Scientist: The target is a HypC/HybG/HupF family hydrogenase formation chaperone from Gammaproteobacteria: MCLGIPAKVISILDKENGTALVETGGVRREACVSLLSLQGKSINDLIGEWVLLHVGFAMAIIDQQEALDTLALIASLDGIDANND

The starting design is a 94-residue minibinder: SDKEQILRLAQRIAEMVADFAEENGGVKESEKLLTEIIKVLKKAIKNGLSIKEAAEAVKELLDEVDDEELRDLIEELKKFLDEVIKEAKAAANQ

Co-folded model of the target and the binder:
Amino acid sequence: MCLGIPAKVISILDKENGTALVETGGVRREACVSLLSLQGKSINDLIGEWVLLHVGFAMAIIDQQEALDTLALIASLDGIDANND
Amino acid sequence: SDKEQILRLAQRIAEMVADFAEENGGVKESEKLLTEIIKVLKKAIKNGLSIKEAAEAVKELLDEVDDEELRDLIEELKKFLDEVIKEAKAAANQ
Repeated sequence: MCLGIPAKVISILDKENGTALVETGGVRREACVSLLSLQGKSINDLIGEWVLLHVGFAMAIIDQQEALDTLALIASLDGIDANND
Repeated sequence: SDKEQILRLAQRIAEMVADFAEENGGVKESEKLLTEIIKVLKKAIKNGLSIKEAAEAVKELLDEVDDEELRDLIEELKKFLDEVIKEAKAAANQ
């Protein structure tokens, strides 16, 4: 239902359960990053990376330009919601 | 390769878990389950297991979960894993 939302990984909150603190537009929330840990790197290597969230689950690592482009697209869709649906 | 197949399996499972949490709630229990599934798959990759063996290991994990809230998710995951195992068996016979 919701679009995937880019977020930057700020810190790891629970390494055992794969919980990270992430931030989008200055708003911080918890996200599950377990899937991304499967790439053979320490979960701590995610700090500073951008991820794409679905329902609070990180589904992909994206680069900063992809994140910014996606946020700009999301903002443009919000601007047309009042008229279209 | 088996590693690539296991990575795709993990992605598909994560999508199913996230979709379930969106529809039904129980986000924290779903996160815990996904994390345990990922641990099983990490071990499968480390030990060089086949996609069939990895799927069987996840299915064994799911048999141990006793959580009424996640029951429908677990049933969906088991059905998906049975399909993965069936396809792996068919490929091995060629």

Where do they meet?

Colleague: Binder helix 1 lies against target L35, L38, H54, V55, F57 and M59. Helix 2 shares that largely hydrophobic patch and also reaches target E16, N17, E30, C32 and S34. All the structures and binding effects we discuss are computed, not measured.

Scientist: What happens with E15Q in helix 1 and E31I in helix 2?

Colleague: The pair scores below the starting design, which remains our baseline, the best design so far. Position 15 still touches target M59, and position 31 still touches target C32 and F57. Binder K28 loses its salt bridge to target E30, but these contacts don't single out a cause.

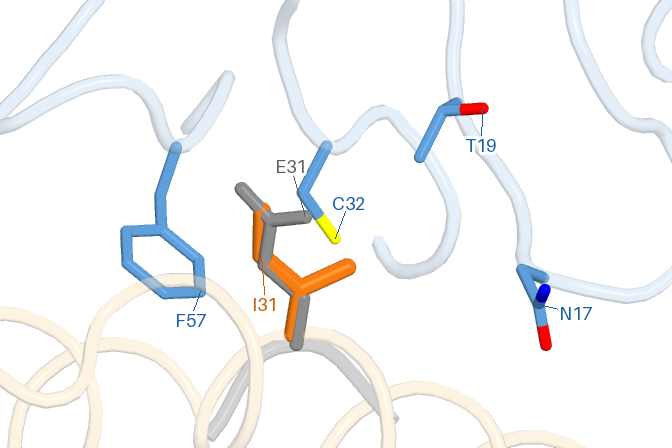
E31I near target N17, T19, C32 and F57, with the old side chain gray, the new one orange and target residues blue. In every panel, a dashed line is a polar contact in that particular model; the text follows the consensus of the predictions, so the two can differ.

Scientist: And V27F with E31S, both in helix 2?

Colleague: That comes out ahead in the prediction and becomes the baseline. Valine only grazes target F57, whereas phenylalanine spreads across target E30, A31, C32, G56 and F57. Serine keeps the contact with target C32 but gives up F57. The ring's broad packing may outweigh the loss of salt bridges to target E30 and E16, though this trial cannot separate the replacements.

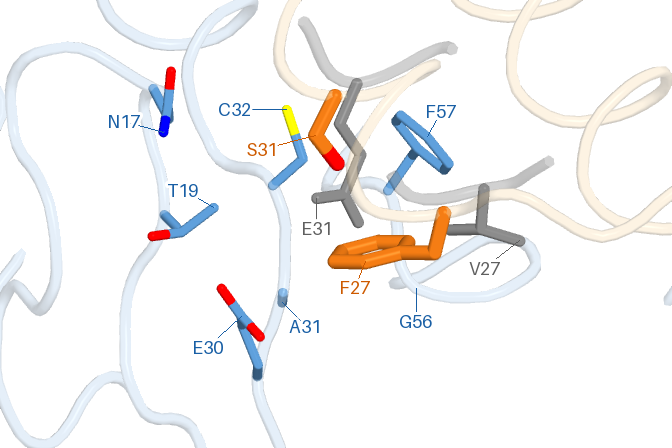
V27F and E31S among target N17, T19, E30, A31, C32, G56 and F57.

Scientist: What does E15M do alone?

Colleague: It is predicted to bind more tightly, so it carries forward. Glutamate touches target M59, while methionine reaches both M59 and H54, although binder A18 loses its contact with that histidine. A flexible, nonpolar chain probably suits this surface better than a charged one.

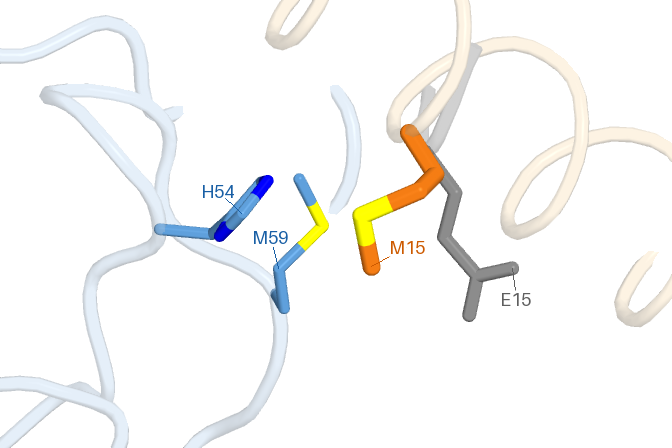
E15M beside target H54 and M59.

Scientist: How about E22D in helix 1 with F27Y?

Colleague: That scores far below the baseline and is dropped. Aspartate still meets target V55, but tyrosine retains only target F57, losing E30, A31 and C32. Perhaps the added hydroxyl doesn't fit where phenylalanine sits, though the shorter acid could also contribute.

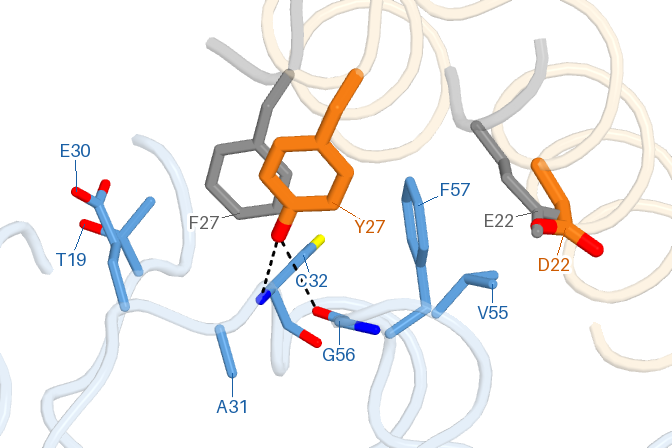
F27Y and E22D with target E30, A31, C32, V55 and F57.

Scientist: What about A18M in helix 1 and K28H in helix 2?

Colleague: They come out far behind in the prediction, so neither stays. Alanine touches target F57, and methionine adds H54 and V55, but binder M15 and D19 both lose hold of target H54. Histidine hydrogen-bonds to target E30, replacing a lysine salt bridge that comes and goes between predictions. Crowding at position 18 is plausible, but not isolated here.

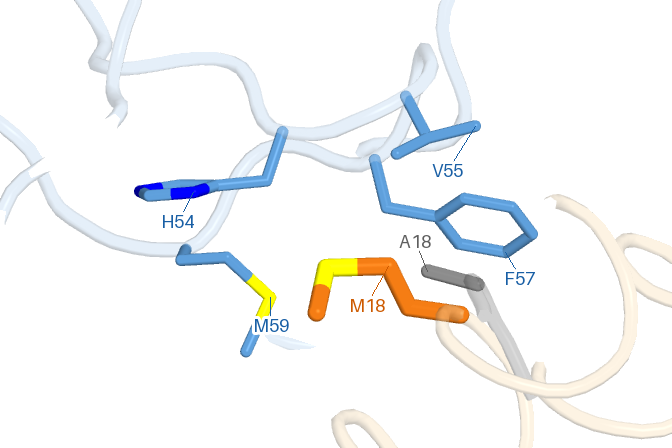
A18M amid target H54, V55, F57 and M59.

Scientist: And L41V, further along helix 2?

Colleague: It scores about level with the baseline, so leucine stays. Valine rests against target L38, which leucine only brushes, yet that closer contact brings no evident benefit.

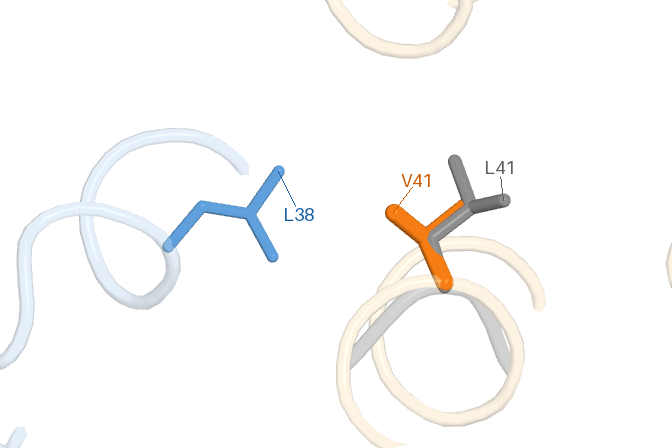
L41V next to target L38.

Scientist: How does Q11L in helix 1 fare?

Colleague: Predicted binding is essentially unchanged, and glutamine remains. Leucine trades target L35 for M1 and M59, while binder M15 loses target H54. The gains and losses may cancel.

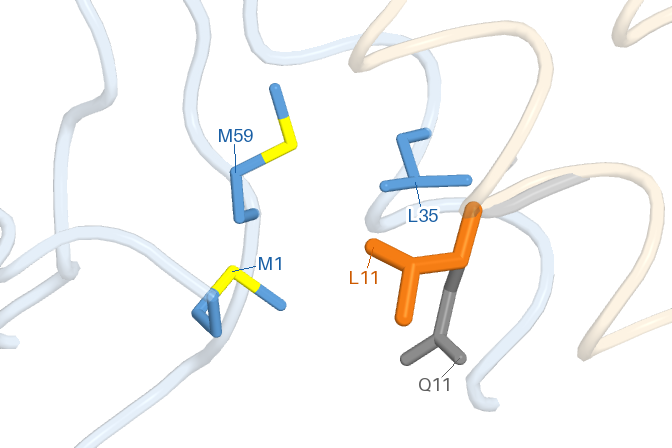
Q11L with target M1, L35 and M59.

Scientist: Suppose A18P comes with T35N in helix 2?

Colleague: That design is predicted to bind far more weakly, and the baseline stands. Asparagine preserves threonine's hydrogen bonds to target S34 and the N17 backbone, adding one to the E16 backbone. Proline adds contacts with target H54 and V55, but binder A14, M15 and A21 lose target M59, H54 and F57, respectively. Proline lacks the backbone hydrogen that a helix needs for bonding, so it may distort helix 1, although asparagine's share is unknown.

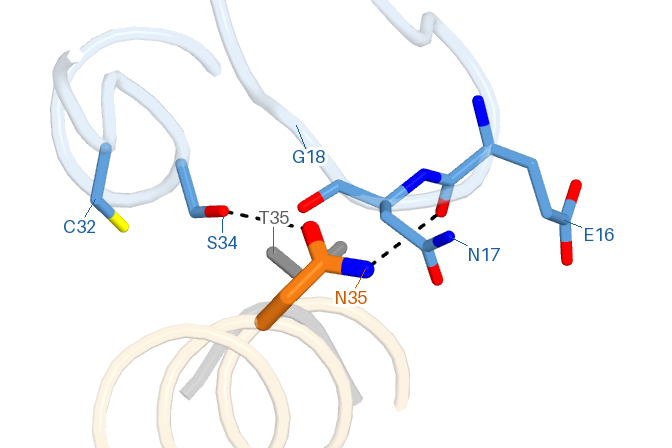
T35N near target E16, N17, G18, C32 and S34.

Scientist: What of A18S with A21V, a helical turn apart?

Colleague: They come out roughly even in the prediction and aren't kept. Both positions retain target F57. Serine gains a hydrogen bond to target H54, and valine reaches target V55. Binder D19, however, loses its own hydrogen bond to that histidine, so one bond may simply substitute for another.

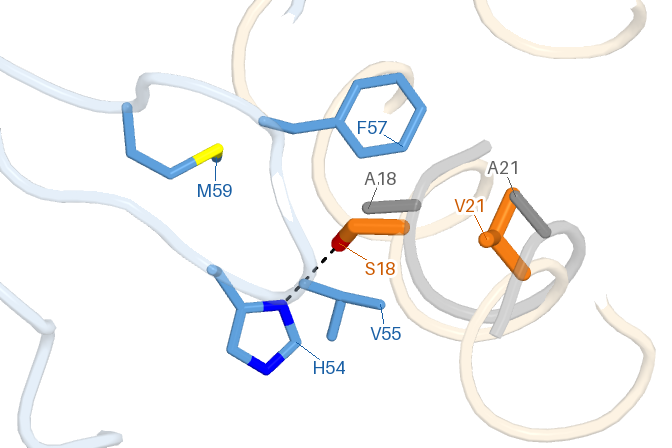
A18S and A21V against target H54, V55, F57 and M59.

Scientist: And A18Y by itself?

Colleague: It scores far below the baseline, so alanine stays. Tyrosine extends beyond target F57 to H54 and M59 and hydrogen-bonds to the target A58 backbone. Yet binder M15 and D19 lose target H54, just as in the trial with methionine here. I infer that a bulky residue at 18 makes its contacts at its neighbors' expense.

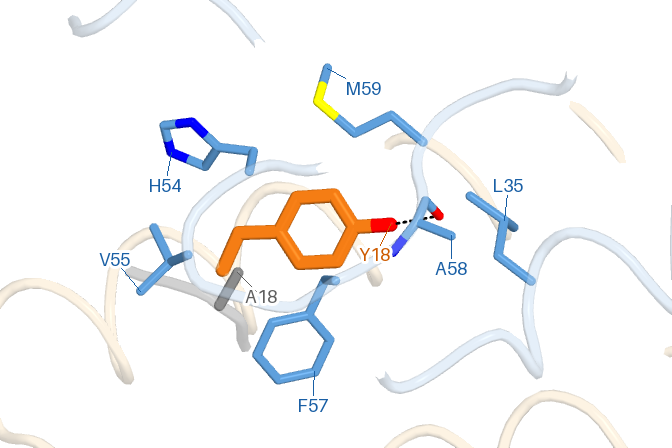
A18Y among target L35, H54, V55, F57, A58 and M59.

Scientist: What happens with L7E and E22N, toward opposite ends of helix 1?

Colleague: The pair scores above the baseline, and both carry forward. Position 7 still touches target L38, position 22 still touches target V55, and binder I45 regains a contact with target L38 seen in the starting design. Those small differences don't clearly explain the gain or show which replacement matters.

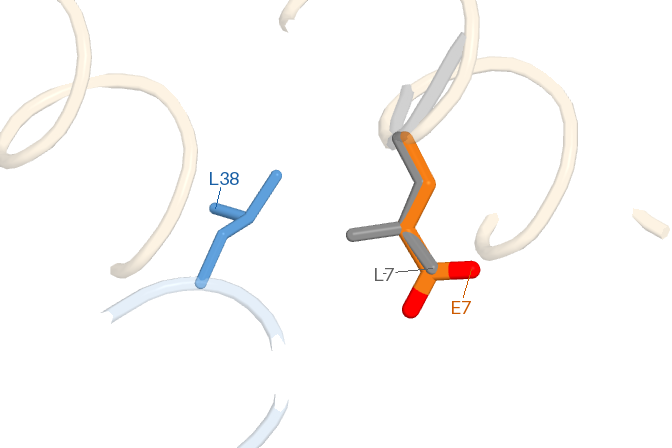
L7E beside target L38.

Scientist: How about L41M with E76Q in helix 4?

Colleague: Predicted binding hardly moves, so the baseline holds. Methionine, like leucine, only skims target L38, and neither residue at 76 makes lasting contact with the target.

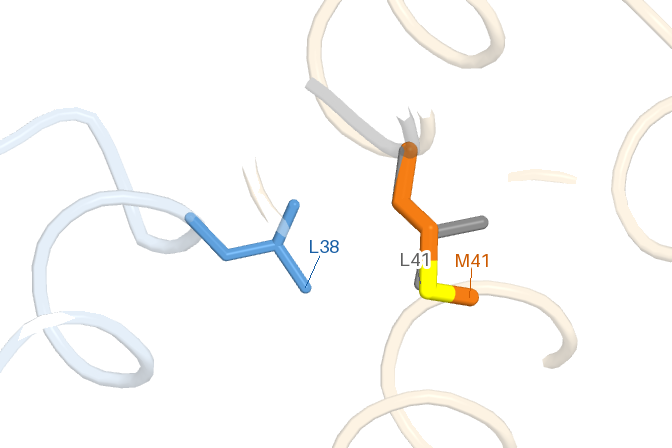
L41M near target L38.

Scientist: What does F27V do?

Colleague: It is predicted to bind far more weakly, so phenylalanine stays. The baseline ring covers target T19, E30, A31, C32 and F57, while valine reaches only F57. This trial isolates position 27, and suggests that a small hydrophobic side chain cannot span the surface that the ring covers.

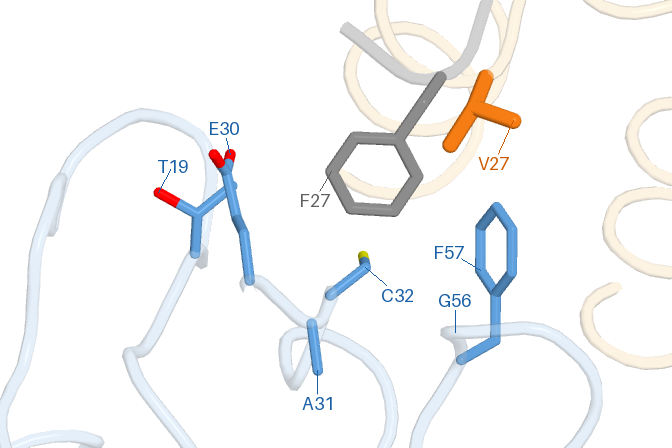
F27V with target T19, E30, A31, C32, G56 and F57.

Scientist: And K28R together with L41M?

Colleague: That scores about the same as the baseline and isn't adopted. Arginine forms a salt bridge with target E30, where the baseline lysine has no stable contact, and binder T35 gains a hydrogen bond to the target G18 backbone. Position 41 still just grazes target L38. Competition from water may leave the new polar bonds worth little.

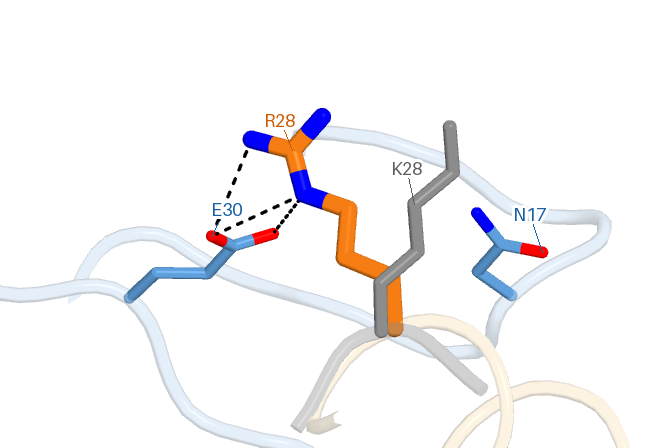
K28R near target N17 and E30.

Scientist: What if L41M comes with L62V in helix 3?

Colleague: The prediction is about even, leaving the baseline in place. Position 41 remains at the fringe of target L38, and neither leucine nor valine at 62 engages the target consistently.

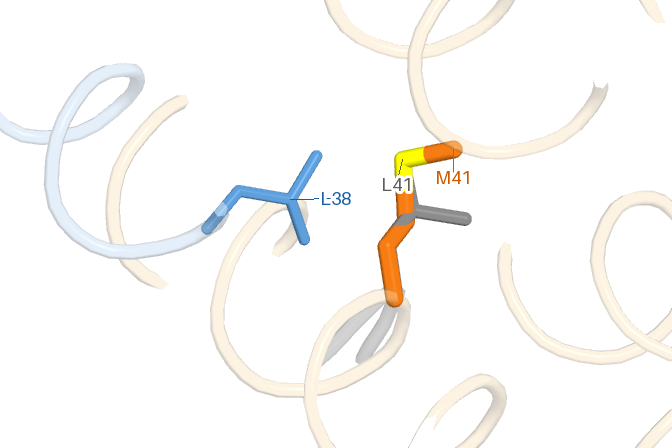
L41M alongside target L38.

Scientist: And K28R with E69L in helix 4?

Colleague: It comes out neither clearly ahead nor behind in the prediction, so both are set aside. Arginine again gains the salt bridge to target E30, while position 69 has no regular target partner before or after. That bridge appears to add little.

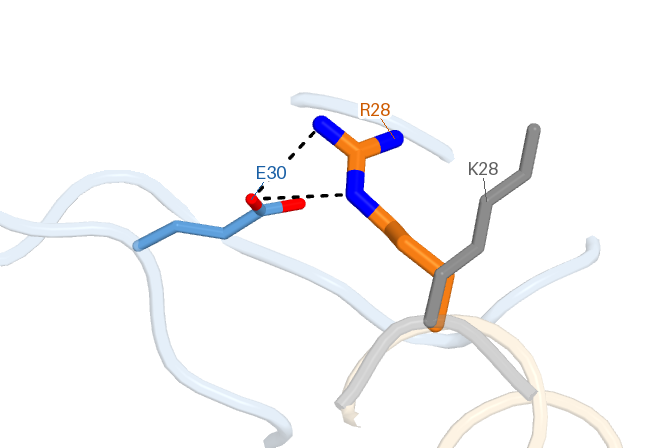
K28R beside target E30.

Scientist: Which design is best overall?

Colleague: The one carrying L7E, E15M, E22N, V27F and E31S: SDKEQIERLAQRIAMMVADFANENGGFKESSKLLTEIIKVLKKAIKNGLSIKEAAEAVKELLDEVDDEELRDLIEELKKFLDEVIKEAKAAANQ

It is predicted to bind far more tightly than the starting design, and its interface is modelled with confidence.

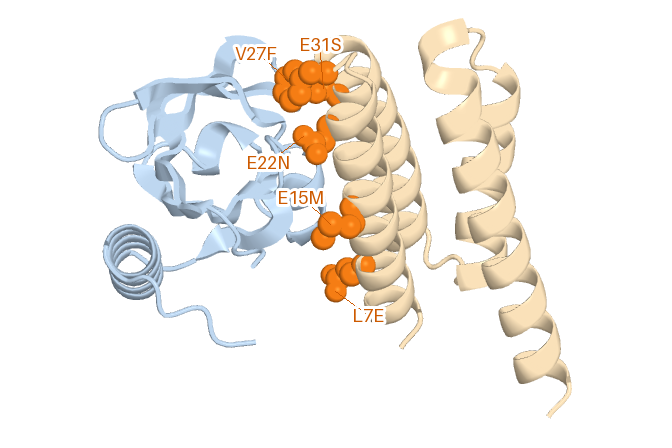
The final complex, with the target pale blue, the binder pale orange and side chains that differ from the start as orange spheres.

Scientist: So what does this target want from a binder?

Colleague: The predictions favor phenylalanine at binder position 27, spanning the target's strands around C32 and F57, and methionine at 15, against target H54 and M59. They also favor a small residue at 18, where alanine appears to leave room for binder M15 and D19 to reach that histidine. Binder E7, N22 and S31 belong to the best design, but their individual value is unresolved.

In the model, nonpolar binder A14, V17, A21, L34, I38 and I45 cover the patch formed by target L35, L38, F57 and M59, while binder T35 supplies hydrogen bonds to target N17 and S34. None of these is tested alone.

The predictions argue against valine at 27 or bulk at 18 and, less certainly because they come in paired replacements, against tyrosine at 27 or proline at 18. Changes at 41 and a salt bridge from 28 offer little, so the favored approach is to protect the packing around target F57 and H54 before adding more contacts.